The target is the DUF6876 domain-containing protein, and the binder is a nanobody. The site poses a mixed chemical problem. Target residues Phe62, Trp109 and Tyr126 form one greasy aromatic area, and Phe16 and Phe121 form another. Around them lie charged residues (Asp83, Lys105, Glu114, Glu125) and polar ones (Asn61, Gln111). A binder has to cover the aromatics while giving the polar and charged groups suitable partners. In the starting model, CDR1 faces the first aromatic area, CDR2 reaches towards Phe16 and Glu114, and CDR3 runs past Phe62 to Lys105 and Asp83.

Every structure and binding effect described here is inferred by computation, not observed. Residues are numbered sequentially along each chain.

Target sequence: MDNMLETAQFTGSQTFTRIGFNKSIMSEGVLYVAEKMKAFWLVQDVDLYVRELAKEGKNVNFIVCHVTPDGEGATMTFEDGNDEVLKTVNVSYTDFDFSRIKGEKLTVWVQPNEFGAYTIFLPSEY

Starting binder sequence: QVQLQESGGGLVQPGGSLRLSCSASGSGFLFIVMGWYRQALGKQRELVANINFYGIIYYIDSVKGRFTISRDNAKNMVYLQMNSLKPEDTAVYFCNAVAARRDDLDKPRFYWGQGTQVTVSS

The two are predicted to dock like this:
């Protein structure tokens, strides 16, 4: 019985799902992870922290977010396309089961959308 | 190795139009986002417009309604149709891409073209 999430099957996205009230959206693959891992909080946090970076004047035209286990919690890093780590966030506790993610590392891509908010993708969906 | 090649710049009167094109090449690369930045004399380079693989677009406010970005994914081409040009649009326009190797999608990088001059003057 294979307990791994099958994120590689998400090679594109035909639909997008709204994150909260600010017109940020997530792809089908991100929704799958959020549902299977009870991790809508993670998607909401990604959106929140990218908005904070934009308010700080950072370049948010493309952001790579890595989420890795760290004790009973997780570390979230936000990087730009020039290998610059713009923010590191420590989550003190999560029941996110990283053993179900290949390499125990979740990666999402974030970019602005035309509604003044953000779109969040899995790398495999491109 | 990623290469970006721009064309279409030039001199135009206010109210005129120009169309910029950019071709991206790089075996084994995925071009995630393509777009345009510009740099006016004495100013910092600024984003103008981006478009991703799915056609999701972003424009800065000063060009909305006048500029249109599009891309051809099969040819890795991005286009910027610039209408109703104003003297303040005068700048060097740079093609930009966010690209990653298909076997290493954890490491997307920014790539830049050489720039093409757009001059809007009476």
């Amino acid at each position: 019985m294979d307990n791994m999430l099958e994120t590689a099957q998400f090679t594109g996205s035909q639909t997008f799902t709204r994150i909260g009230f600010n017109k940020s959206i997530m792809s089908e693959g991100v929704l799958y992870v959020a549902e299977k891992m009870k991790a809508f909080w993670l998607v909401q946090d990604v959106d929140l922290y990218v908005r904070e970076l934009a308010k700080e004047g950072k370049n948010v035209n493309f952001i790579v977010c890595h989420v890795t286990p760290d004790g009973e919690g997780a570390t979230m890093t936000f990087e730009d396309g020039n290998d610059e780590v713009l923010k590191t966030v420590n989550v003190s506790y999560t029941d996110f089961d990283f053993s179900r993610i290949k390499g125990e590392k979740l990666t999402v891509w974030v970019q602005p959308n035309e509604f003044g908010a953000y779109t969040i993708f899995l790398p495999s969906e491109y | 190795q990623v290469q970006l090649q721009e064309s279409g710049g030039g001199l135009v009167q206010p109210g005129g139009s120009l169309r910029l094109s950019c071709s991206a090449s790089g075996s084994g690369f995925l071009f995630i986002v393509m777009g345009w930045y510009r740099q006016a004399l004495g100013k910092q380079r600024e984003l103008v417009a981006n478009i991703n693989f799915y056609g999701i677009i972003y424009y800065i406010d000063s060009v909305k309604g006048r500029f249109t970005i599009s891309r051809d994914n099969a040819k890795n081409m991005v286009y910027l149709q610039m209408n109703s040009l104003k003297p303040e649009d005068t700048a060097v326009y740079f093609c930009n891409a966010v690209a990653a190797r298909r076997d290493d999608l954890d490491k997307p990088r920014f790539y830049w073209g050489q720039g093409t001059q757009v001059t809007v003057s009476s």

## Variant 1: positions 32, 53, 59 and 110

The edit is Ile32→Val + Phe53→Thr + Tyr59→His + Phe110→Met. Ile32 (CDR1) packs against target Phe62, Trp109 and Tyr126, and Phe53 (CDR2) against Tyr126. Tyr59 has no lasting contact. Phe110 (CDR3) packs on Phe62 and Gly81 and pairs with Gly81 backbone to backbone.

Taken on its own, this combined edit is predicted to favor binding, so all four changes enter the working design. Val32 and Thr53 keep their predecessors' contacts, while Met110 keeps Gly81 but loses Phe62. The contacts don't explain the gain.

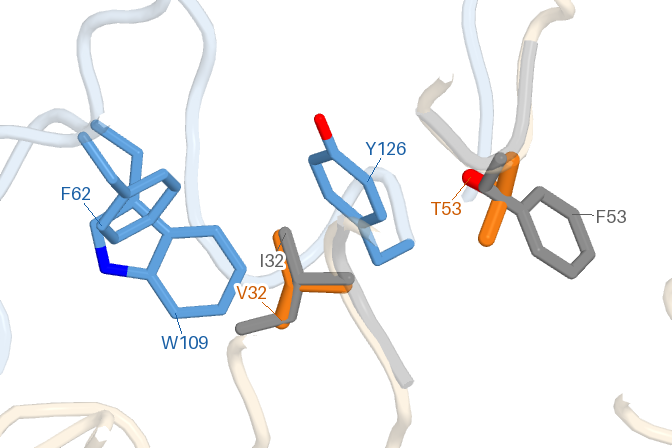
Ile32→Val and Phe53→Thr near target Phe62, Trp109 and Tyr126, with the old side chains gray, the new ones orange and the target blue. These views use one predicted model apiece and draw its polar contacts as dashes; the description keeps to bonds found in a majority of the models.

## Variant 2: positions 33 and 52

The edit is Val33→Trp + Asn52→Phe. Val33 packs on target Phe62. Asn52 hydrogen-bonds to Gln111 and Tyr126 and also packs on both.

Model output for the pair: severely impaired binding to the target. The model finds no reliable placement, so there are no new contacts to read. Two bulky aromatics may simply be too large here, and Phe52 cannot replace the hydrogen bonds of Asn52. The working design is unchanged.

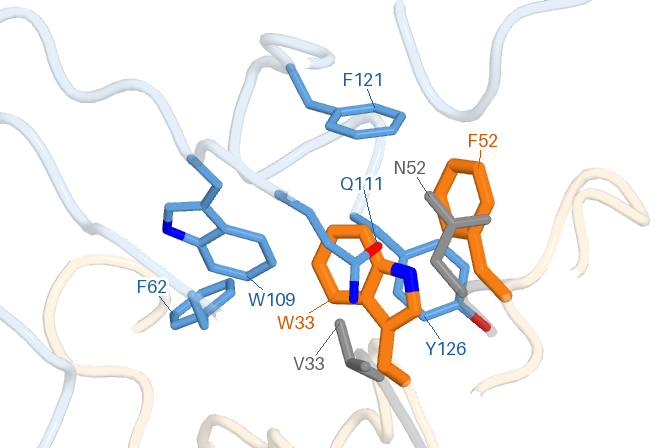
Val33→Trp and Asn52→Phe near target Phe62, Trp109, Gln111, Phe121 and Tyr126.

## Variant 3: positions 32 and 33

The edit is Val32→Gln + Val33→Asn. Val32 covers target Phe62, Trp109 and Tyr126, and Val33 adds to the cover on Phe62.

Assuming the binder acquires both changes, the complex is predicted to be far less stable. Again no dependable pose emerges. A likely reason is polarity: two amide side chains replace greasy ones against an aromatic surface. Neither change is kept.

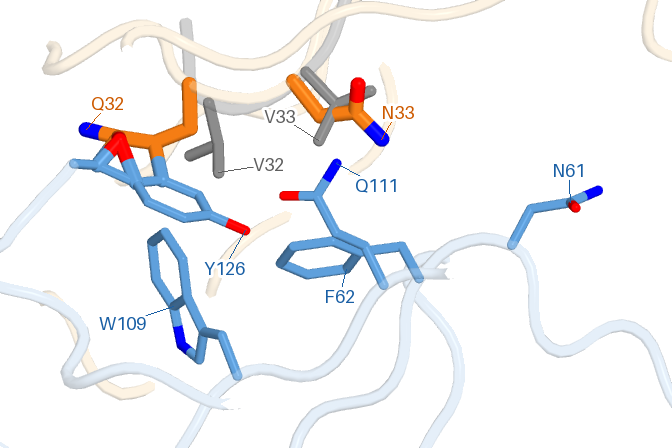
Val32→Gln and Val33→Asn near target Asn61, Phe62, Trp109, Gln111 and Tyr126.

## Variant 4: positions 32, 54 and 57

The edit is Val32→Ile + Tyr54→Asn + Ile57→Val. Tyr54 (CDR2) packs on target Gly12, Ser13, Phe16 and Tyr126, and its side chain hydrogen-bonds to the backbone of Ser13 and Glu125. Ile57 pairs with Glu114 through the backbone.

Taken on its own, this edit is predicted to disfavor binding, and the working design stands. Asn54 still hydrogen-bonds to the target backbone, at Glu125 and Tyr126, but its packing is gone. His59 gains hydrogen bonds to Glu114, while Ile56 loses Asn113 and Thr119. The small Asn probably covers too little surface.

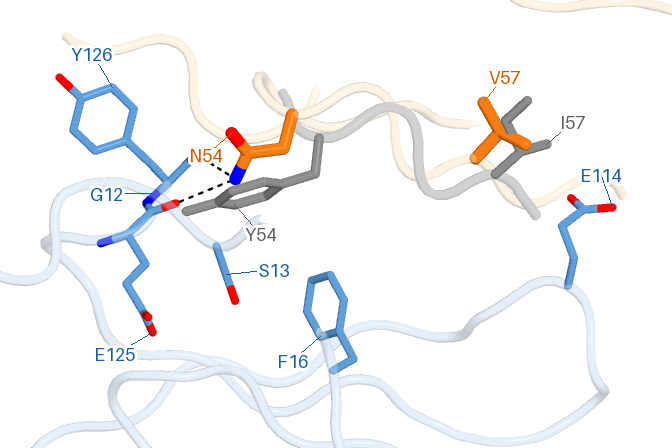
Tyr54→Asn and Ile57→Val near target Gly12, Ser13, Phe16, Glu114, Glu125 and Tyr126.

## Variant 5: positions 54, 105 and 107

The edit is Tyr54→Trp + Leu105→Thr + Lys107→Met. Tyr54 has the contacts just described. Leu105 (CDR3) packs on target Trp109 and Pro123, and Lys107 has no steady contact.

Model output for the three changes: impaired binding to the target. None is kept. Trp54 packs widely, on Gly12, Ser13, Phe16, Phe121 and Glu125, but loses both hydrogen bonds to the target backbone. Thr105 keeps only Trp109. Less greasy contact at 105 and lost polar contacts at 54 may both contribute.

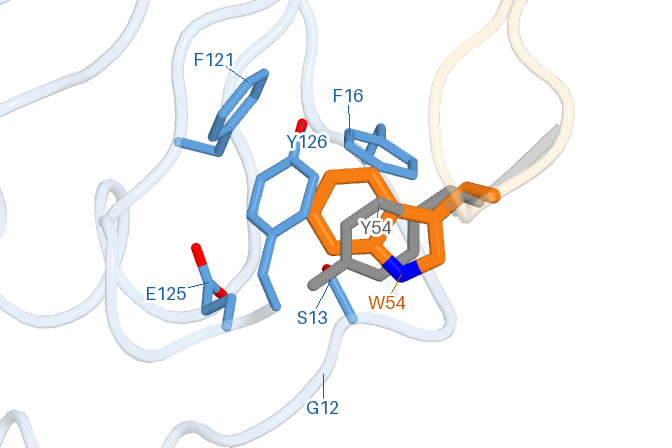
Tyr54→Trp near target Gly12, Ser13, Phe16, Phe121, Glu125 and Tyr126.

## Variant 6: positions 50, 106 and 108

The edit is Asn50→Arg + Asp106→Glu + Pro108→Asp. Asn50 hydrogen-bonds to target Gln111. Asp106 forms a salt bridge with Lys105, hydrogen-bonds to His66 and Thr107, and packs on His66. Pro108 packs on Phe62, Val64 and Trp109.

Assuming the binder acquires this edit, the complex is predicted to be far less stable. No pose can be trusted, and the working design stays. One plausible cause is the charge that Asp108 would bring to a greasy patch, though the three changes cannot be separated.

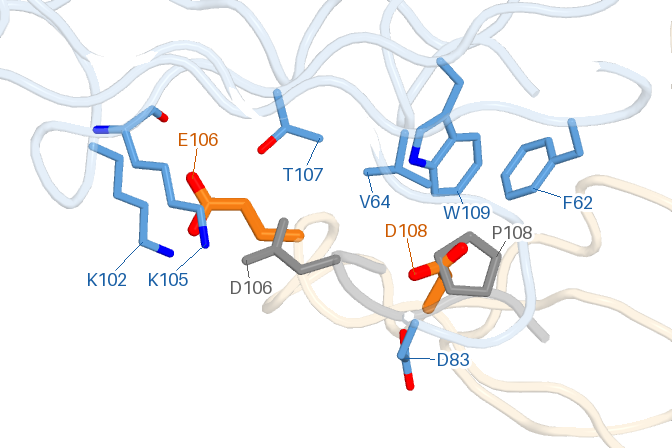
Asp106→Glu and Pro108→Asp near target Phe62, Val64, Asp83, Lys102, Lys105, Thr107 and Trp109.

## Variant 7: positions 52, 107 and 109

The edit is Asn52→Thr + Lys107→His + Arg109→Tyr. Asn52 bonds to and packs on target Gln111 and Tyr126, Lys107 remains without contact, and Arg109 forms a salt bridge with Asp83.

Taken on its own, this edit is predicted to disfavor binding, and it is dropped. Thr52 keeps the packing but not the hydrogen bonds. Tyr109 packs on Asp83 and hydrogen-bonds to it, but carries no positive charge. The loss of polar and charged pairing is a reasonable explanation.

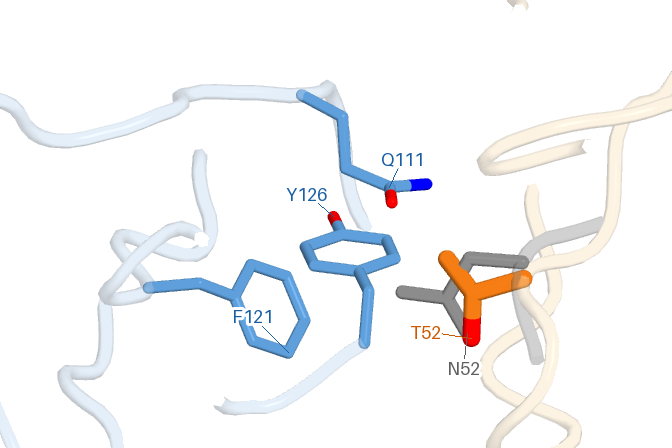
Asn52→Thr near target Gln111, Phe121 and Tyr126.

## Variant 8: positions 98 and 106

The edit is Val98→Leu + Asp106→Trp. Val98 (CDR3) packs on target Phe62, and Asp106 holds Lys105, His66 and Thr107 as before.

Model output for the pair: severely impaired binding to the target. No consistent pose results, and the working design is unchanged. Trp106 is much larger than Asp and cannot form a salt bridge with Lys105, which may be the main difficulty.

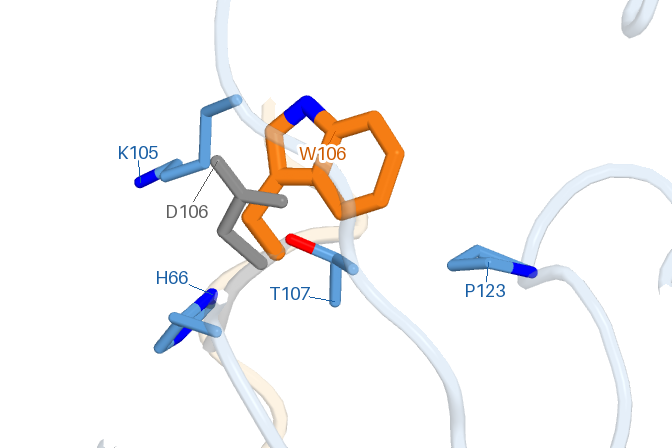
Asp106→Trp near target His66, Lys105, Thr107 and Pro123.

## Variant 9: positions 32, 54, 56 and 110

The edit is Val32→Ile + Tyr54→Ile + Ile56→Val + Met110→Phe. Ile56 (CDR2) packs on target Phe16, Asn113 and Thr119. The other three residues have the contacts already given.

Assuming the binder acquires all four, the complex is predicted to be less stable, so none is kept. Ile54 touches only Phe121 and has no hydrogen bonds, and Val56 makes only slight contact with Phe16 and Phe121. Phe110 adds Asn82. Smaller, purely greasy side chains in CDR2 seem to give up too much.

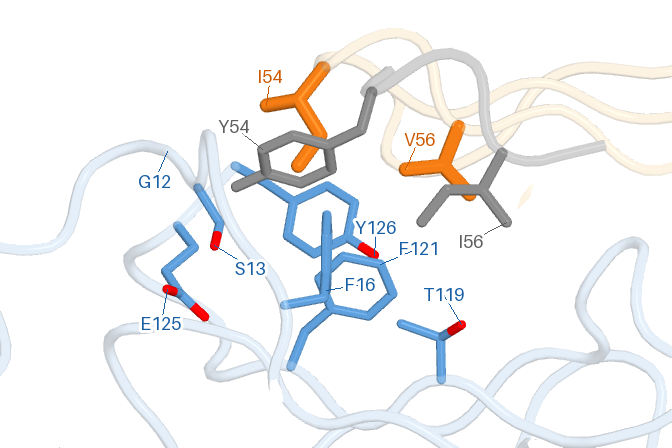
Tyr54→Ile and Ile56→Val near target Gly12, Ser13, Phe16, Thr119, Phe121, Glu125 and Tyr126.

## Variant 10: positions 30, 33 and 54

The edit is Leu30→Lys + Val33→Leu + Tyr54→His. Leu30 (CDR1) packs on target Trp109 and Tyr126, Val33 on Phe62, and Tyr54 spans Gly12 to Tyr126 as before.

Taken on its own, this edit is predicted to favor binding, and all three changes join the working design. Lys30 has only light contact with Ser124 and Tyr126, and Leu33 moves to Tyr126. His54 packs on Gly12 and Tyr126 and hydrogen-bonds to the backbone of Thr11 and Glu125. His54 may suit the site by combining an aromatic ring with polar groups, but its share of the gain is unknown.

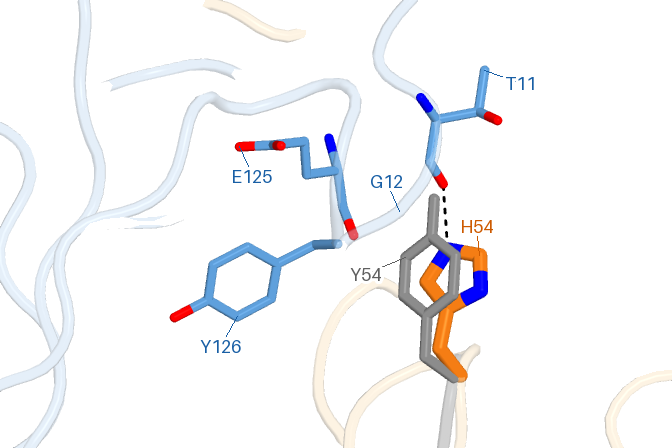
Tyr54→His near target Thr11, Gly12, Glu125 and Tyr126, with the old binder laid onto the new pose.

## Variant 11: position 56

The edit is Ile56→Tyr. In the working design Ile56 packs on target Phe16 and Phe121.

Model output for this single change: improved binding to the target. Tyr56 is carried forward. It packs on Phe16 but not on Phe121, so contacts alone don't account for the result. An aromatic ring against Phe16 is a plausible benefit.

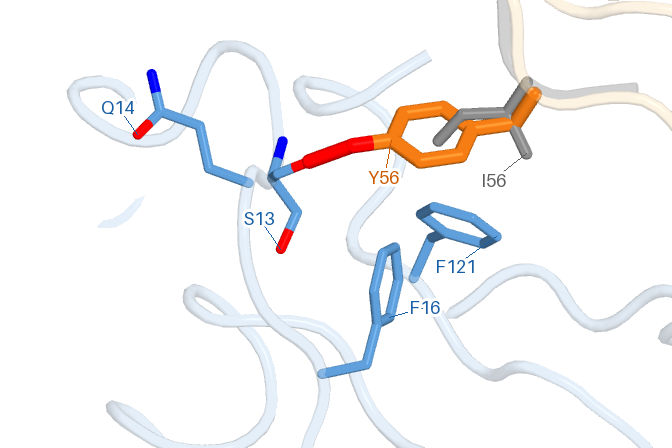
Ile56→Tyr near target Ser13, Gln14, Phe16 and Phe121.

## Variant 12: positions 50, 57, 105 and 106

The edit is Asn50→Arg + Ile57→Leu + Leu105→Ile + Asp106→Leu. Asn50 bonds to target Gln111, Ile57 grazes Glu114, Leu105 packs on Pro123, and Asp106 holds Lys105 and Thr107 and packs on His66.

Assuming the binder acquires this edit, the complex is predicted to be less stable, and the working design stands. Arg50 now hydrogen-bonds to the backbone of Asn61, and Leu106 packs on Thr107 and Pro123. Losing the negative charge beside Lys105 may contribute.

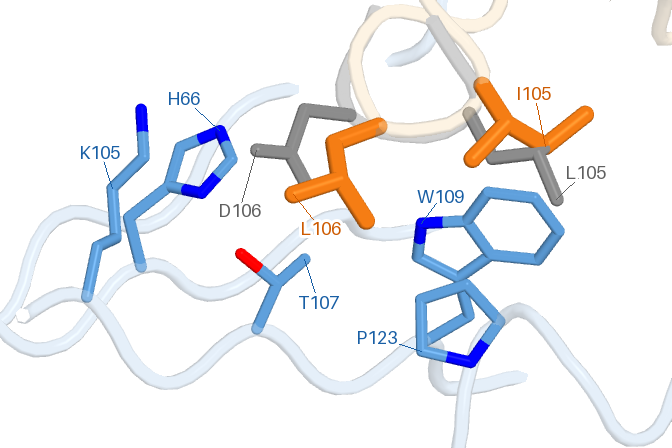
Leu105→Ile and Asp106→Leu near target His66, Lys105, Thr107, Trp109 and Pro123.

## Variant 13: positions 32, 56, 57 and 110

The edit is Val32→Trp + Tyr56→Phe + Ile57→Asp + Met110→Leu. Val32 packs on target Trp109 and Tyr126, Tyr56 on Phe16. Ile57 only grazes Glu114, and Met110 lightly touches Phe62 and Asp80 to Asn82.

Taken on its own, this edit is predicted to disfavor binding strongly. It yields no reliable pose and is dropped. Asp57 would set a negative charge near Glu114, a likely source of repulsion, but the other changes may matter as much.

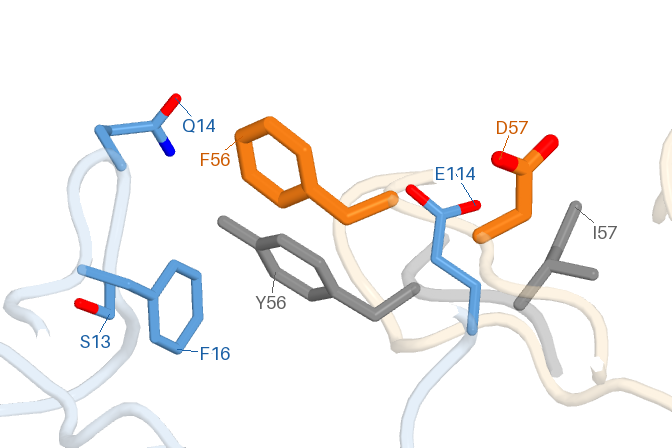
Tyr56→Phe and Ile57→Asp near target Ser13, Gln14, Phe16 and Glu114.

## Variant 14: position 32

The edit is Val32→Ile, tested alone. Val32 packs on target Trp109 and Tyr126.

Model output for this change: impaired binding to the target. Val32 stays. Ile32 touches the same two residues, but nearby Thr53 loses Tyr126 and His54 loses its packing on Gly12. The slightly larger side chain may disturb its neighbors.

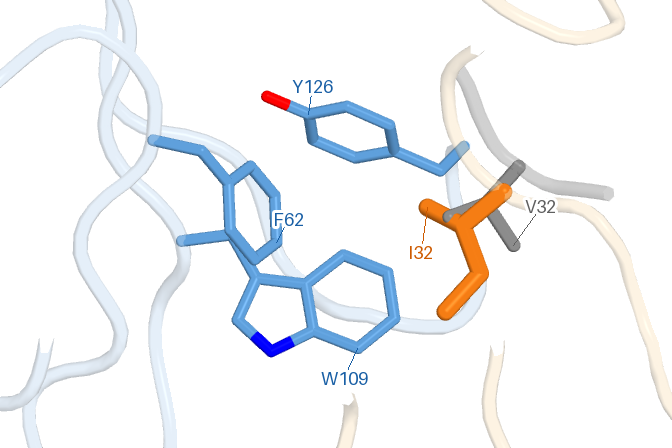
Val32→Ile near target Phe62, Trp109 and Tyr126.

## Variant 15: positions 100 and 105

The edit is Ala100→Pro + Leu105→Met. Ala100 (CDR3) has no steady contact, and Leu105 packs on target Pro123.

Assuming the binder acquires both, the complex is predicted to be more stable, and both are carried forward. Pro100 lightly touches Trp109, and Met105 touches Trp109 and Pro123. Arg101 gains a salt bridge with Asp83, while Asp106 loses its links to Lys105 and Thr107. The new charge pairing may help offset that loss.

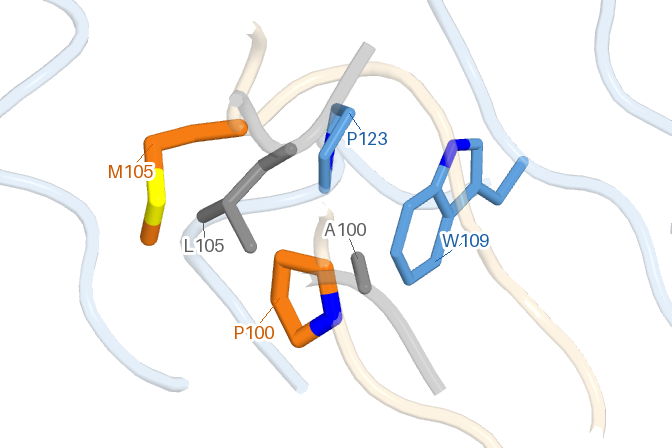
Ala100→Pro and Leu105→Met near target Trp109 and Pro123.

## Variant 16: position 56

The edit is Tyr56→Arg. Tyr56 now packs on target Phe16, Thr119 and Phe121 and hydrogen-bonds to Thr119.

Taken on its own, this edit is predicted to disfavor binding, so Tyr56 remains. Arg56 still packs on Phe16 and Phe121 but loses Thr119, and His59 loses its hydrogen bonds to Glu114. Arg109 regains a salt bridge with Asp83, apparently without making up the difference. A charged chain probably suits this greasy pocket less well than an aromatic ring.

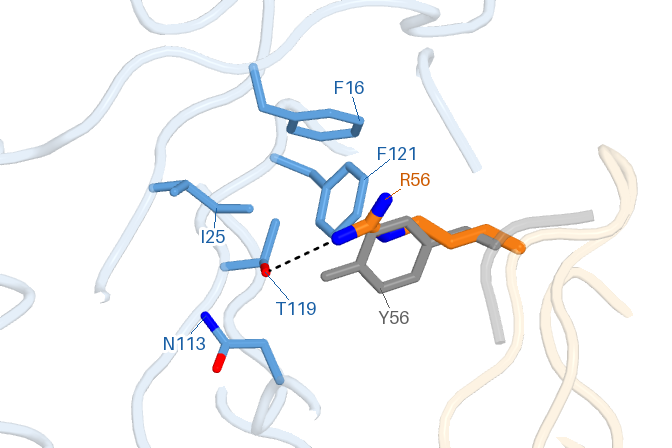
Tyr56→Arg near target Phe16, Ile25, Asn113, Thr119 and Phe121.

## Variant 17: position 106

The edit is Asp106→Ser. Asp106 packs on target Thr107 and Pro123, and its backbone hydrogen-bonds to Trp109.

Model output for this change: essentially unaltered binding to the target. The working design keeps Asp106. Ser106 packs only on Thr107, while Met110 regains its backbone pairing with Gly81. With the salt bridge to Lys105 already gone, the charge at 106 may matter little.

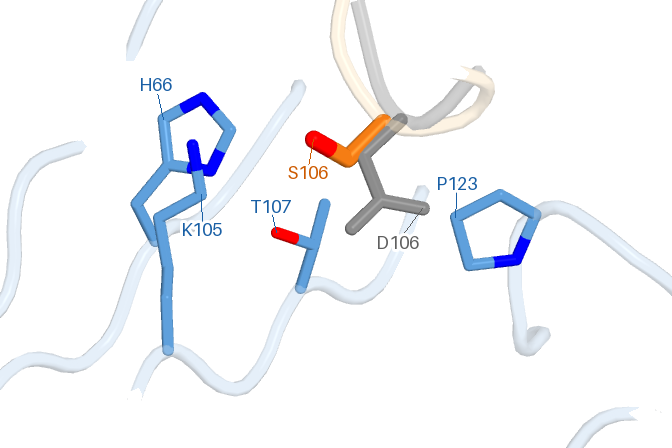
Asp106→Ser near target His66, Lys105, Thr107 and Pro123.

## The best design

The overall best is the working design from variant 15, predicted to bind far better than the start. It combines the edits kept from variants 1, 10, 11 and 15.

Final binder sequence: QVQLQESGGGLVQPGGSLRLSCSASGSGFKFVLMGWYRQALGKQRELVANINTHGYIYHIDSVKGRFTISRDNAKNMVYLQMNSLKPEDTAVYFCNAVAPRRDDMDKPRMYWGQGTQVTVSS

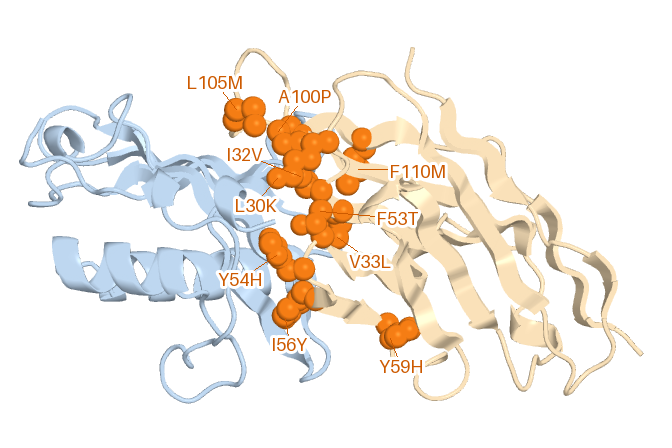
The whole final complex, with the target pale blue, the binder pale orange and the side chains that differ from the start shown as orange spheres.

## What this target wants from a binder

**CDR1** needs compact, greasy side chains over Phe62, Trp109 and Tyr126. The predictions favor Val32 over Ile, a preference tested directly. Leu33 is part of the best design, though it arrived with other edits. Polar Gln32 and Asn33 failed together, and Trp fared badly at either position, always in company.

**CDR2** needs side chains that pack and also hydrogen-bond. Tyr56 has the clearest support: it beats both Ile and Arg in single changes. His54 reaches the target backbone, whereas variants with Asn, Trp or Ile there did worse, always alongside other edits. Asn50 and Asn52 are best left alone, as every variant changing either lost ground. His59 offers hydrogen bonds to Glu114.

**CDR3** needs opposite charges and a greasy middle. In the final model Arg101 pairs with Asp83 and Asp104 with Lys105, while Pro108 covers Phe62, Val64 and Trp109. Met105 and Met110 sit in the best design, but neither was isolated. Position 106 accepts Ser in the final setting, though Glu, Trp and Leu appeared in losing combinations earlier.

Overall, the predictions favor avoiding polar or oversized side chains against the CDR1 aromatics, charge at position 56, and the loss of polar partners around the rim.